# A nanobody against a cyanobacterial thioredoxin-like domain

The target, a thioredoxin-like fold domain-containing protein from Cyanophyceae: MDTLNIEIIGLNTESRRLLENNVCTAVAKLGVPAKVNCNSDLGEINRRRLRCTPALIVNGQIICQGKILASKQIQSLLLESIG

The starting nanobody: QVQLQESGGGLVQAGGSLRLSCAASGGTSNIALMAWFRQAPGKAREFAAGILIRSGGTDYEDSVKGRFTISRDNAKNTMYLQMNSLKPEDTAVYYCAAQERTRSGGSYELSPLGYWGKGTQVTVSS

Computed backbone of the complex, before any changes:
Amino acid sequence: MDTLNIEIIGLNTESRRLLENNVCTAVAKLGVPAKVNCNSDLGEINRRRLRCTPALIVNGQIICQGKILASKQIQSLLLESIG
Amino acid sequence: QVQLQESGGGLVQAGGSLRLSCAASGGTSNIALMAWFRQAPGKAREFAAGILIRSGGTDYEDSVKGRFTISRDNAKNTMYLQMNSLKPEDTAVYYCAAQERTRSGGSYELSPLGYWGKGTQVTVSS
Repeated sequence: MDTLNIEIIGLNTESRRLLENNVCTAVAKLGVPAKVNCNSDLGEINRRRLRCTPALIVNGQIICQGKILASKQIQSLLLESIG
Repeated sequence: QVQLQESGGGLVQAGGSLRLSCAASGGTSNIALMAWFRQAPGKAREFAAGILIRSGGTDYEDSVKGRFTISRDNAKNTMYLQMNSLKPEDTAVYYCAAQERTRSGGSYELSPLGYWGKGTQVTVSS
């Protein structure tokens, strides 16, 4: 029973909210528990070496940045992370 | 604490329509998403349609797009699935499911789909 640790880094914009919604849907389709931390501190960009926001990080691994992945795309990437 | 009750299933001829209902009761304030899953005989349970409670955003499995419409009555904690142009392949037990979202400071937790109804049988004959 592995809980996904998901981080979404970026200002609380409509784009970030859309990404959050797509993550929620993807997690529901997989049927796994997840912790989601939404962080608006842009100092994280330098610390994590991000190039763009919003950034999606799953179990410590950067999955995408500067893009709003659809729930189907996120579902596939999350499944690989469970691996 | 959350209880889900499906209704509206039955036997219908191909090309016909059914409307399923899922009534939610109990501690429903943290429900982020409600969904319909279906399980055909001998197959794994699969996602059919889902609706995000806050935004109203919907998502559909490709095989039901354009034929099925999910909706929710905001006042009644009741989700609906309108199924049109039914095919024998739609024969399955249909389950209502719910996902909680619990906030904790700057974070939130998404539960697995931990709340499930008992299911309602939909049978589509040729």

Residues are numbered sequentially along each chain, not by an antibody scheme. The site on the target comprises a helix face from E20 to K29, a loop from G31 to P33, a strand from A34 to C38, and the nearby helical residues S71 and K72. The nanobody's CDR3 runs along the strand, while CDR1, CDR2 and part of the framework face the helices.

Every structure and effect described here is a prediction, with no binding measurements behind it. Each trial makes two swaps in the incumbent, the best design so far, and they are carried forward only if the variant replaces it.

## CDR1 and the first half of CDR3

Trial 1 is R101->M/G106->N. The binder's R101 only grazes target E20, and its G106 makes a backbone hydrogen bond with target C38. Predicted binding is essentially unchanged, so the starting design stays. N106 keeps the bond, which needs no particular side chain, and M101 finds no steady partner. Binder L110 and L113 lose packing against target V36 and A28, respectively, with no evident net cost.

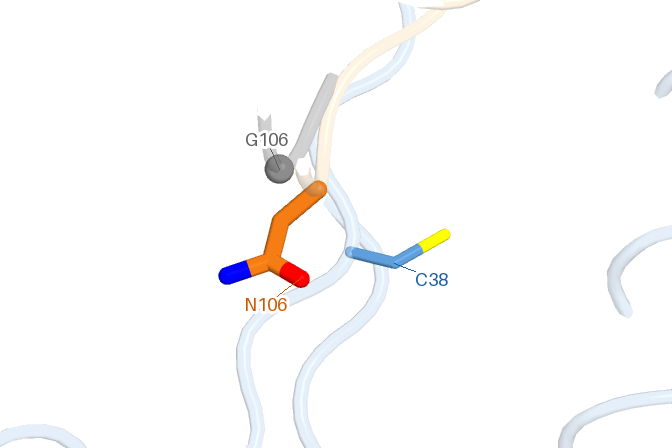
G106->N beside target C38, with the old side chain gray, the new one orange and target residues blue. Here and below, any dashes link polar atoms that lie close in one sampled model; only those that persist from model to model count as bonds in the text.

Trial 2 is A32->N/R101->M. Binder A32 brushes target C24, while R101 again grazes target E20. Computed binding goes up sharply, and this variant becomes the incumbent. Both new residues merely skim target C24, so the gain appears indirect. Binder Q99 now hydrogen-bonds to the backbone of target C24, Y108 bonds to target E20, and L110 packs against target A34, although L52 leaves target C24. The swaps may settle the loops differently. Trial 1 hints that N32 matters, but it is never tested alone.

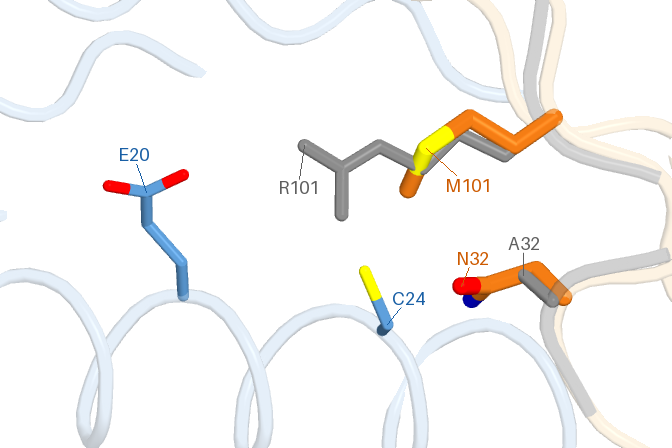
A32->N and R101->M with target E20 and C24.

Trial 3 is L33->F/S111->Y. Binder L33 rests on target T25 and A28, and S111 lies at the fringe of target V32 and P33. The calculation disfavors the pair. F33 keeps the same partners and Y111 hardly reaches the target, while the binder loses the Q99 hydrogen bond and some packing by L110 and L113. The added bulk may nudge CDR3 out of place.

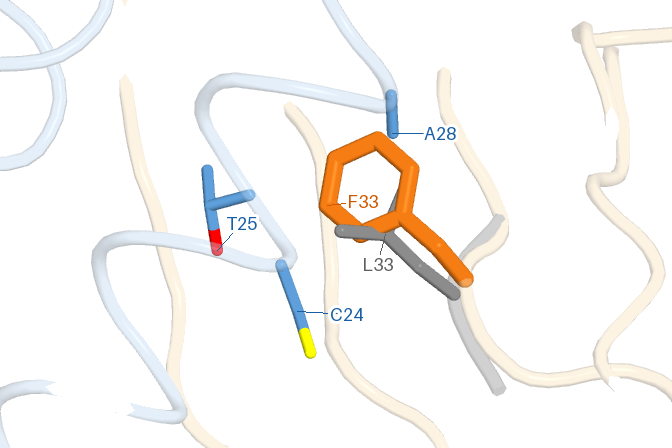
L33->F with target C24, T25 and A28.

Trial 4 is N32->G/S107->D. Binder N32 has only slight contact with target C24, and S107 lies against target N37. Predicted binding is greatly reduced, and no reliable complex emerges. Glycine could loosen CDR1, or aspartate could sit poorly by the strand, but there are no contacts to decide between them.

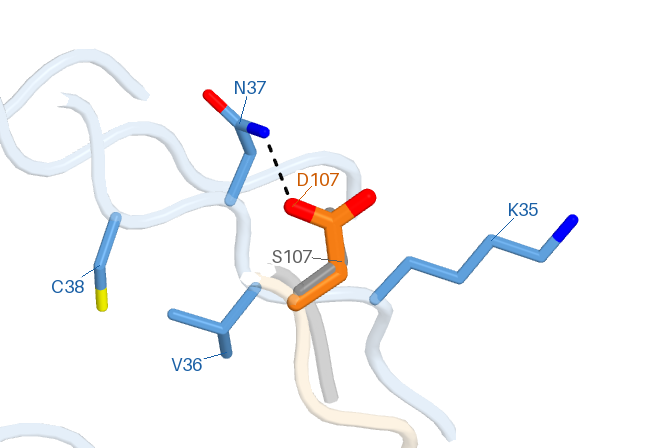
S107->D beside target K35, V36, N37 and C38.

## The helix face and the adjoining loop

Trial 5 is Q99->M/P112->Y. Binder Q99 bonds to the backbone of target C24 and rests on A28, while P112 sits against target V32 and P33. The pair is strongly disfavored by the calculation, which cannot place the nanobody with confidence. Methionine lacks glutamine's hydrogen-bonding amide, and tyrosine lacks proline's backbone restraint. Either loss could matter.

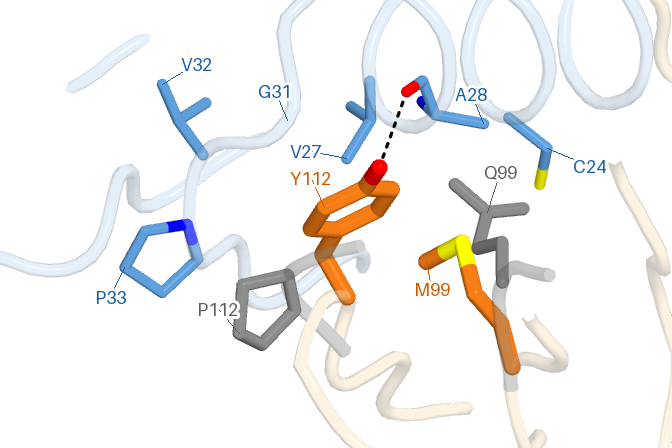
P112->Y and Q99->M with target C24, V27, A28, G31, V32 and P33.

Trial 6 is L110->P/L113->I. Binder L110 nestles among target C24, V27, A34 and V36 and makes a backbone hydrogen bond with A34. Binder L113 covers target A28 and G31. Computed binding drops steeply, leaving no dependable binding mode. Proline has no backbone NH to offer a strand and cannot reach as far as leucine, making it the likelier cause, though I113 may contribute.

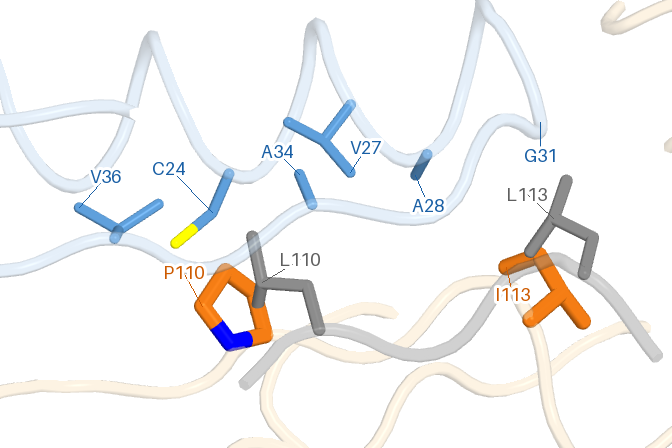
L110->P and L113->I with target C24, V27, A28, G31, A34 and V36.

Trial 7 is N32->S/S107->F, at the binder residues that brush target C24 and lean on target N37, respectively. This is predicted to diminish binding severely, and the placement becomes uncertain. As in trial 4, N32 is removed, so it may have a structural role, but position 107 also changes both times.

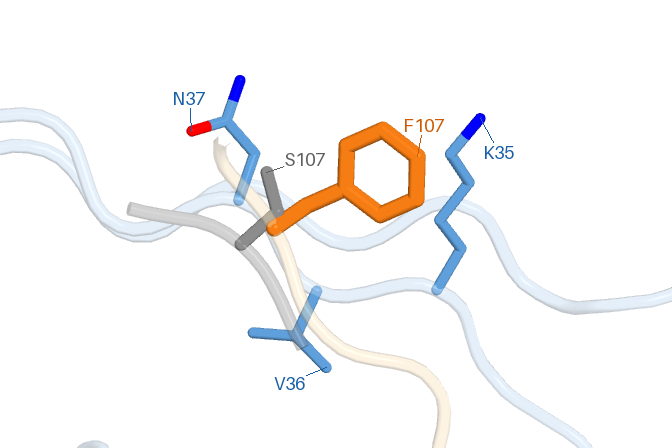
S107->F beside target K35, V36 and N37.

Trial 8 is Y108->F/L110->V. Binder Y108 hydrogen-bonds to target E20, pairs with the backbone of V36 and packs against V36 and C38. Binder L110 fills the hydrophobic patch between helix and strand. Predicted binding is reduced. The backbone bonds survive and F108 gains target C24, but the bond to E20 goes with the hydroxyl. The shorter V110 no longer reaches target C24 or V36, and binder Q99 and L113 lose some packing. Even conservative trimming seems costly here.

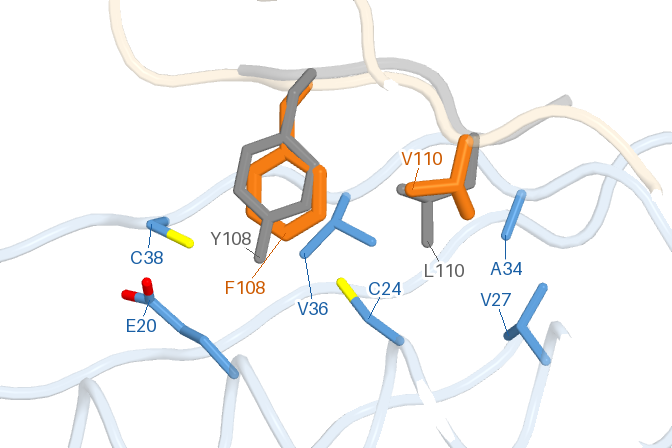
Y108->F and L110->V with target E20, C24, V27, A34, V36 and C38.

Trial 9 is L33->F/L52->F. Both binder leucines face the target helix, L33 at T25 and A28, and L52 at N21. Computed binding goes down a long way, with no trustworthy arrangement of the two chains. Two rigid rings may be too much for the space over the helix.

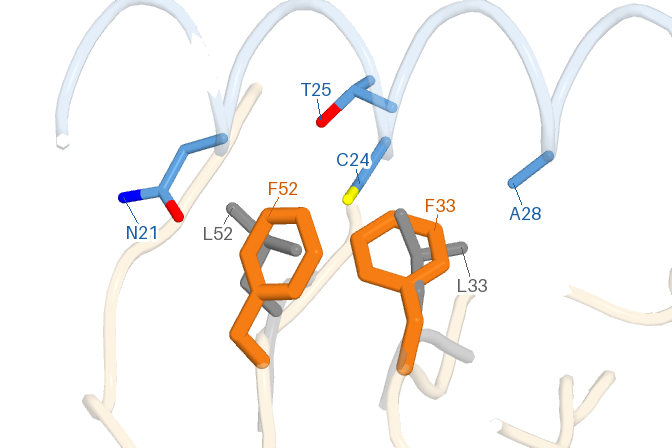
L52->F and L33->F with target N21, C24, T25 and A28.

## The strand edge and its neighbors

Trial 10 is G106->N/S107->Y. In the incumbent, binder G106 hovers near target N37 and C38, and S107 touches N37. The pair is predicted to boost binding and gives the new incumbent. N106 packs against target C38 and bonds to its backbone, while Y107 lies on target K35. A ring suits the long aliphatic stem of lysine, and the backbone bond may secure the strand pairing, so the credit cannot be divided. An aromatic residue evidently can fit at 107, which points to the loss of N32 in trial 7.

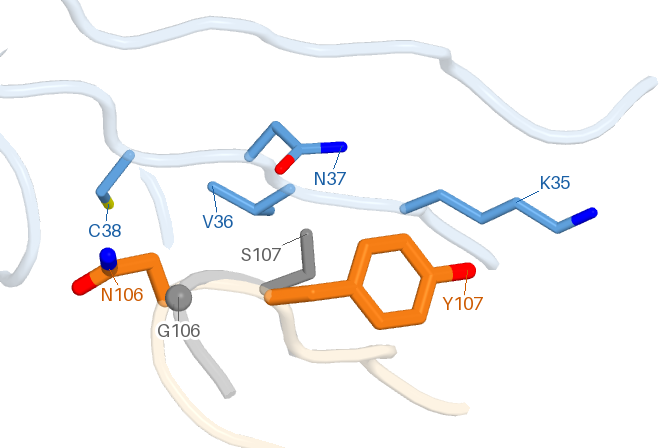
S107->Y and G106->N along target K35, V36, N37 and C38.

Trial 11 is E109->Y/P112->Y. Binder E109 lies against target K35, and P112 against target V32 and P33. Predicted binding is much reduced. Y109 keeps K35, but Y112 retains only P33, and binder Q99 and L113 lose their packing on target A28 and G31. Together with trial 5, this suggests that compact proline fits the target loop better, though removing an acid beside a lysine may also hurt.

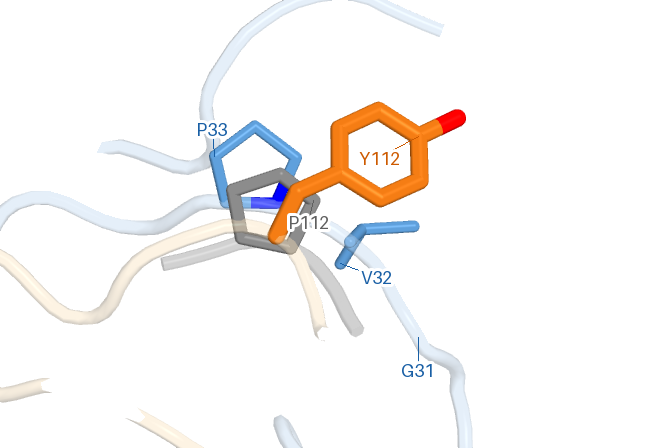
P112->Y against target G31, V32 and P33.

Trial 12 is D59->Y/Y107->E. Binder D59 forms a salt bridge with target K29, hydrogen-bonds to S71 and touches T25, while Y107 rests on target K35. The calculation heavily disfavors this variant. Y59 bonds to target N22 and packs against T25 and S71, and E107 bonds to target N37. These contacts apparently do not make up for the lost salt bridge and the lost ring on K35.

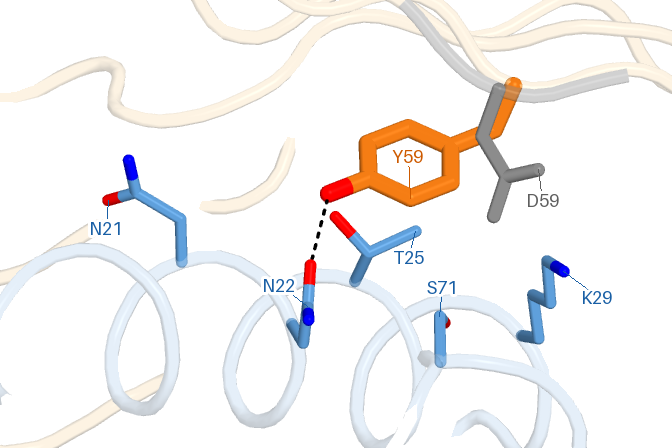
D59->Y with target N21, N22, T25, K29 and S71.

Trial 13 is Y107->E/E109->W, changing the binder residues that flank target K35. Computed binding goes down. Yet E107 makes a salt bridge with K35 and a hydrogen bond with target N37, and W109 packs against K35, so the contacts do not explain the decline. An exposed charge pair may gain little over its interactions with water. The larger drop in trial 12, which shares E107, suggests that D59 is valuable.

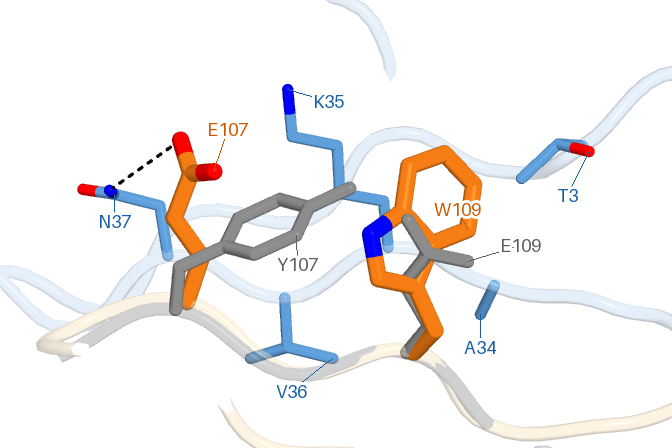
Y107->E and E109->W with target T3, A34, K35, V36 and N37.

Trial 14 is L110->F/L113->N. Binder L110 occupies the patch at target C24, V27, A34 and V36, and L113 now both touches target G31 and bonds to its backbone. Predicted binding falls drastically, and no convincing complex forms. Phenylalanine may be the wrong shape for the patch, and asparagine removes a hydrophobic side chain nearby.

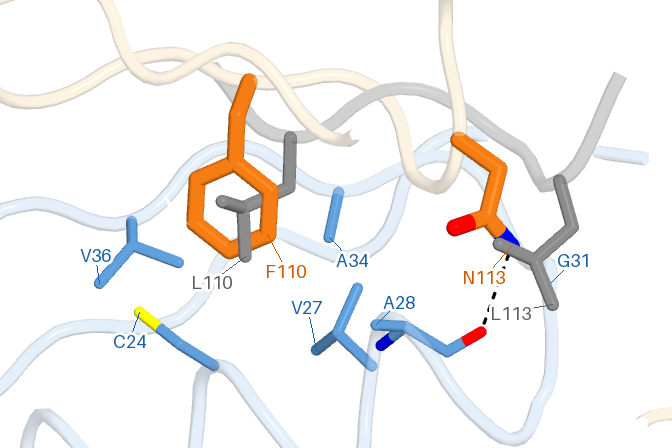
L110->F and L113->N with target C24, V27, A28, G31, A34 and V36.

## The rim and center of the interface

Trial 15 is S104->Y/S111->V. Binder S104 has no steady contact with the target, and S111 just skirts target V32 and P33. The pair is favored by the calculation and becomes the incumbent. Neither new side chain holds a contact. Instead, binder F37 gains packing against target K29, and Q99 and Y108 against target C24, while E109 and L113 lose theirs against target K35 and G31. A change in CDR3 shape is plausible, as valine prefers an extended backbone, but the cause remains unclear.

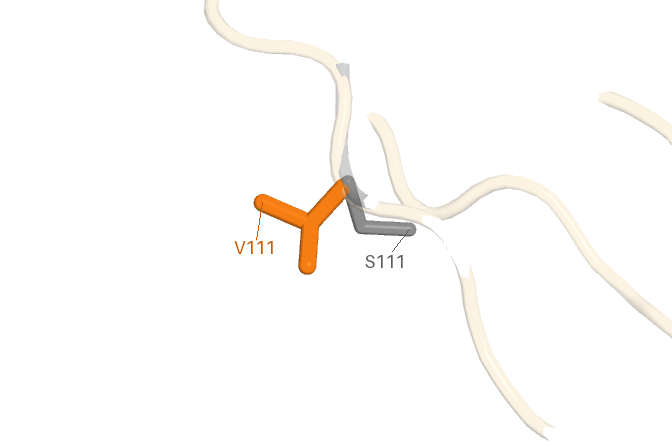
S111->V, with no target residue near enough to be drawn.

Trial 16 is L33->P/E109->L. Binder L33 spans target T25 and A28, while E109 now only grazes target A34 and K35. Computed binding goes down substantially. P33 keeps only A28, and L109 lies against K35. Binder L52 and Q99 find new contacts on the helix, but Y108 loses its bond to target E20, F37 leaves target K29, and Q99 packs less against target C24. Proline may distort CDR1 and shift the whole fit.

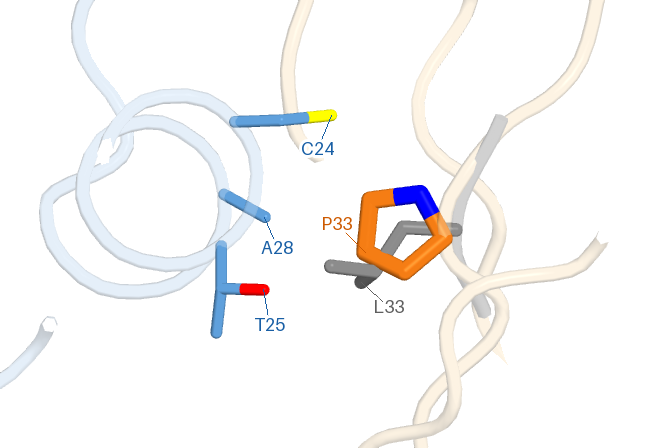
L33->P with target C24, T25 and A28.

Trial 17 is N106->P/L110->E. Binder N106 pairs with the backbone of target C38, and L110 with that of target A34 while filling the hydrophobic patch. Predicted binding is sharply reduced, and the docking is unreliable. Proline could disrupt the strand pairing, and glutamate would put a charge among nonpolar side chains.

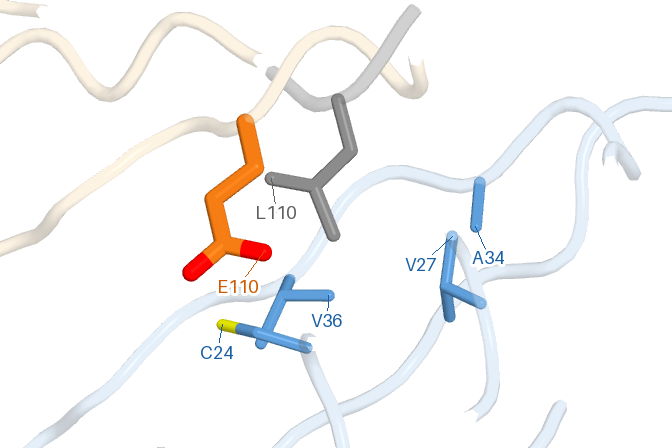
L110->E with target C24, V27, A34 and V36.

Trial 18 is E109->Y/L110->W. Binder E109 sits loosely by target A34 and K35, next to L110 in its patch. The swaps are predicted to diminish binding greatly, and no well-defined complex results. Trial 11 still gave a defined complex with Y109, so the bulk of tryptophan is the stronger suspect.

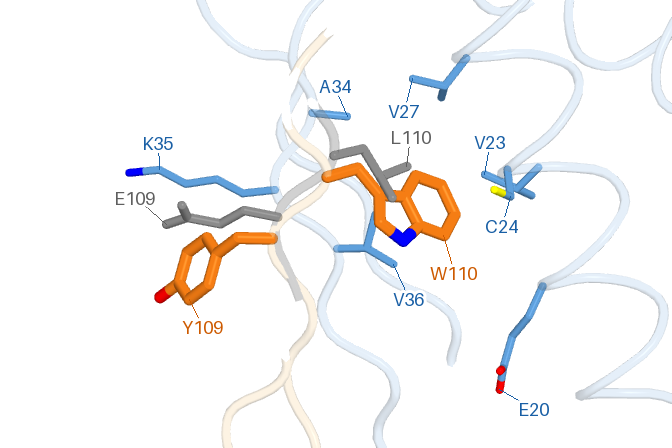
L110->W and E109->Y with target E20, V23, C24, V27, A34, K35 and V36.

Trial 19 is L52->W/Y115->L. Binder L52 touches target N21, while Y115 hydrogen-bonds to the backbone of target A28 and rests on G31. The calculation disfavors the pair. L115 keeps G31 but loses the bond. W52 moves onto target T25, and binder L33 loses both T25 and A28, as though crowded out. The bond from binder Y108 to target E20 also disappears.

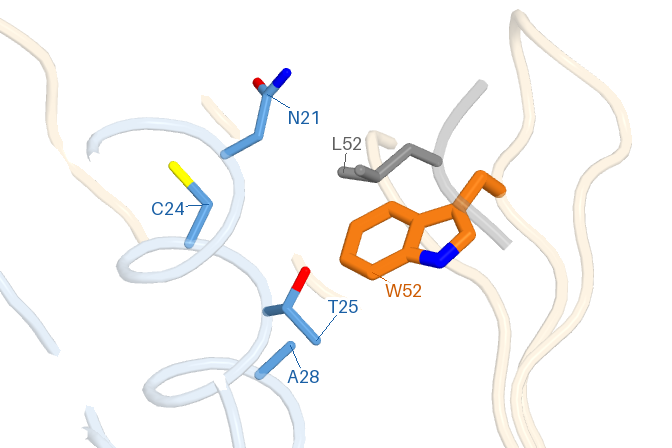
L52->W with target N21, C24, T25 and A28.

## What this target asks of a binder

The best design overall comes from trial 15 and carries A32->N/R101->M/S104->Y/G106->N/S107->Y/S111->V. Its interface is modelled with confidence, and its predicted binding is far better than that of the start.

The final sequence: QVQLQESGGGLVQAGGSLRLSCAASGGTSNINLMAWFRQAPGKAREFAAGILIRSGGTDYEDSVKGRFTISRDNAKNTMYLQMNSLKPEDTAVYYCAAQEMTRYGNYYELVPLGYWGKGTQVTVSS

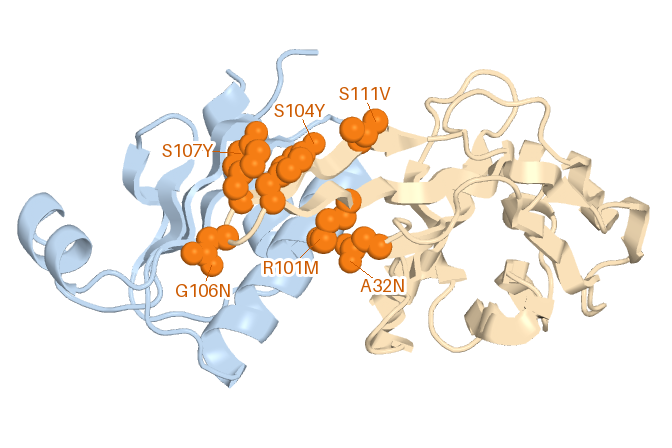
The whole final complex, with the target pale blue, the binder pale orange and the side chains that differ from the start as orange spheres.

The predictions favor a CDR3 that pairs with the target strand through the backbone of binder residues 106, 108 and 110. Position 110 suits leucine, which fits among target C24, V27, A34 and V36. Every variant with a smaller, larger or charged residue there fares worse, although each also carries a second swap. Tyrosine is preferred at binder 108, to reach target E20, and at 107, to cover target K35 and N37. Proline at binder 112 suits the target loop.

Over the helix, the predictions favor moderately sized leucines at binder 33 and 52, with Q99 and Y115 hydrogen-bonding to the target backbone. Binder D59 and D62 supply acids for target K29 and K72, and the framework's F37 and F47 lie against K29. Binder N32 and the Y104/V111 pair appear to help indirectly, so residues with little contact still deserve attention.

The calculations argue against bulky rings over the helix, proline in the paired stretch of CDR3, and giving up the acid at binder 59. Variants that replace binder E109 also all lose ground, for reasons that remain uncertain. New contacts, even a salt bridge, do not by themselves raise predicted binding.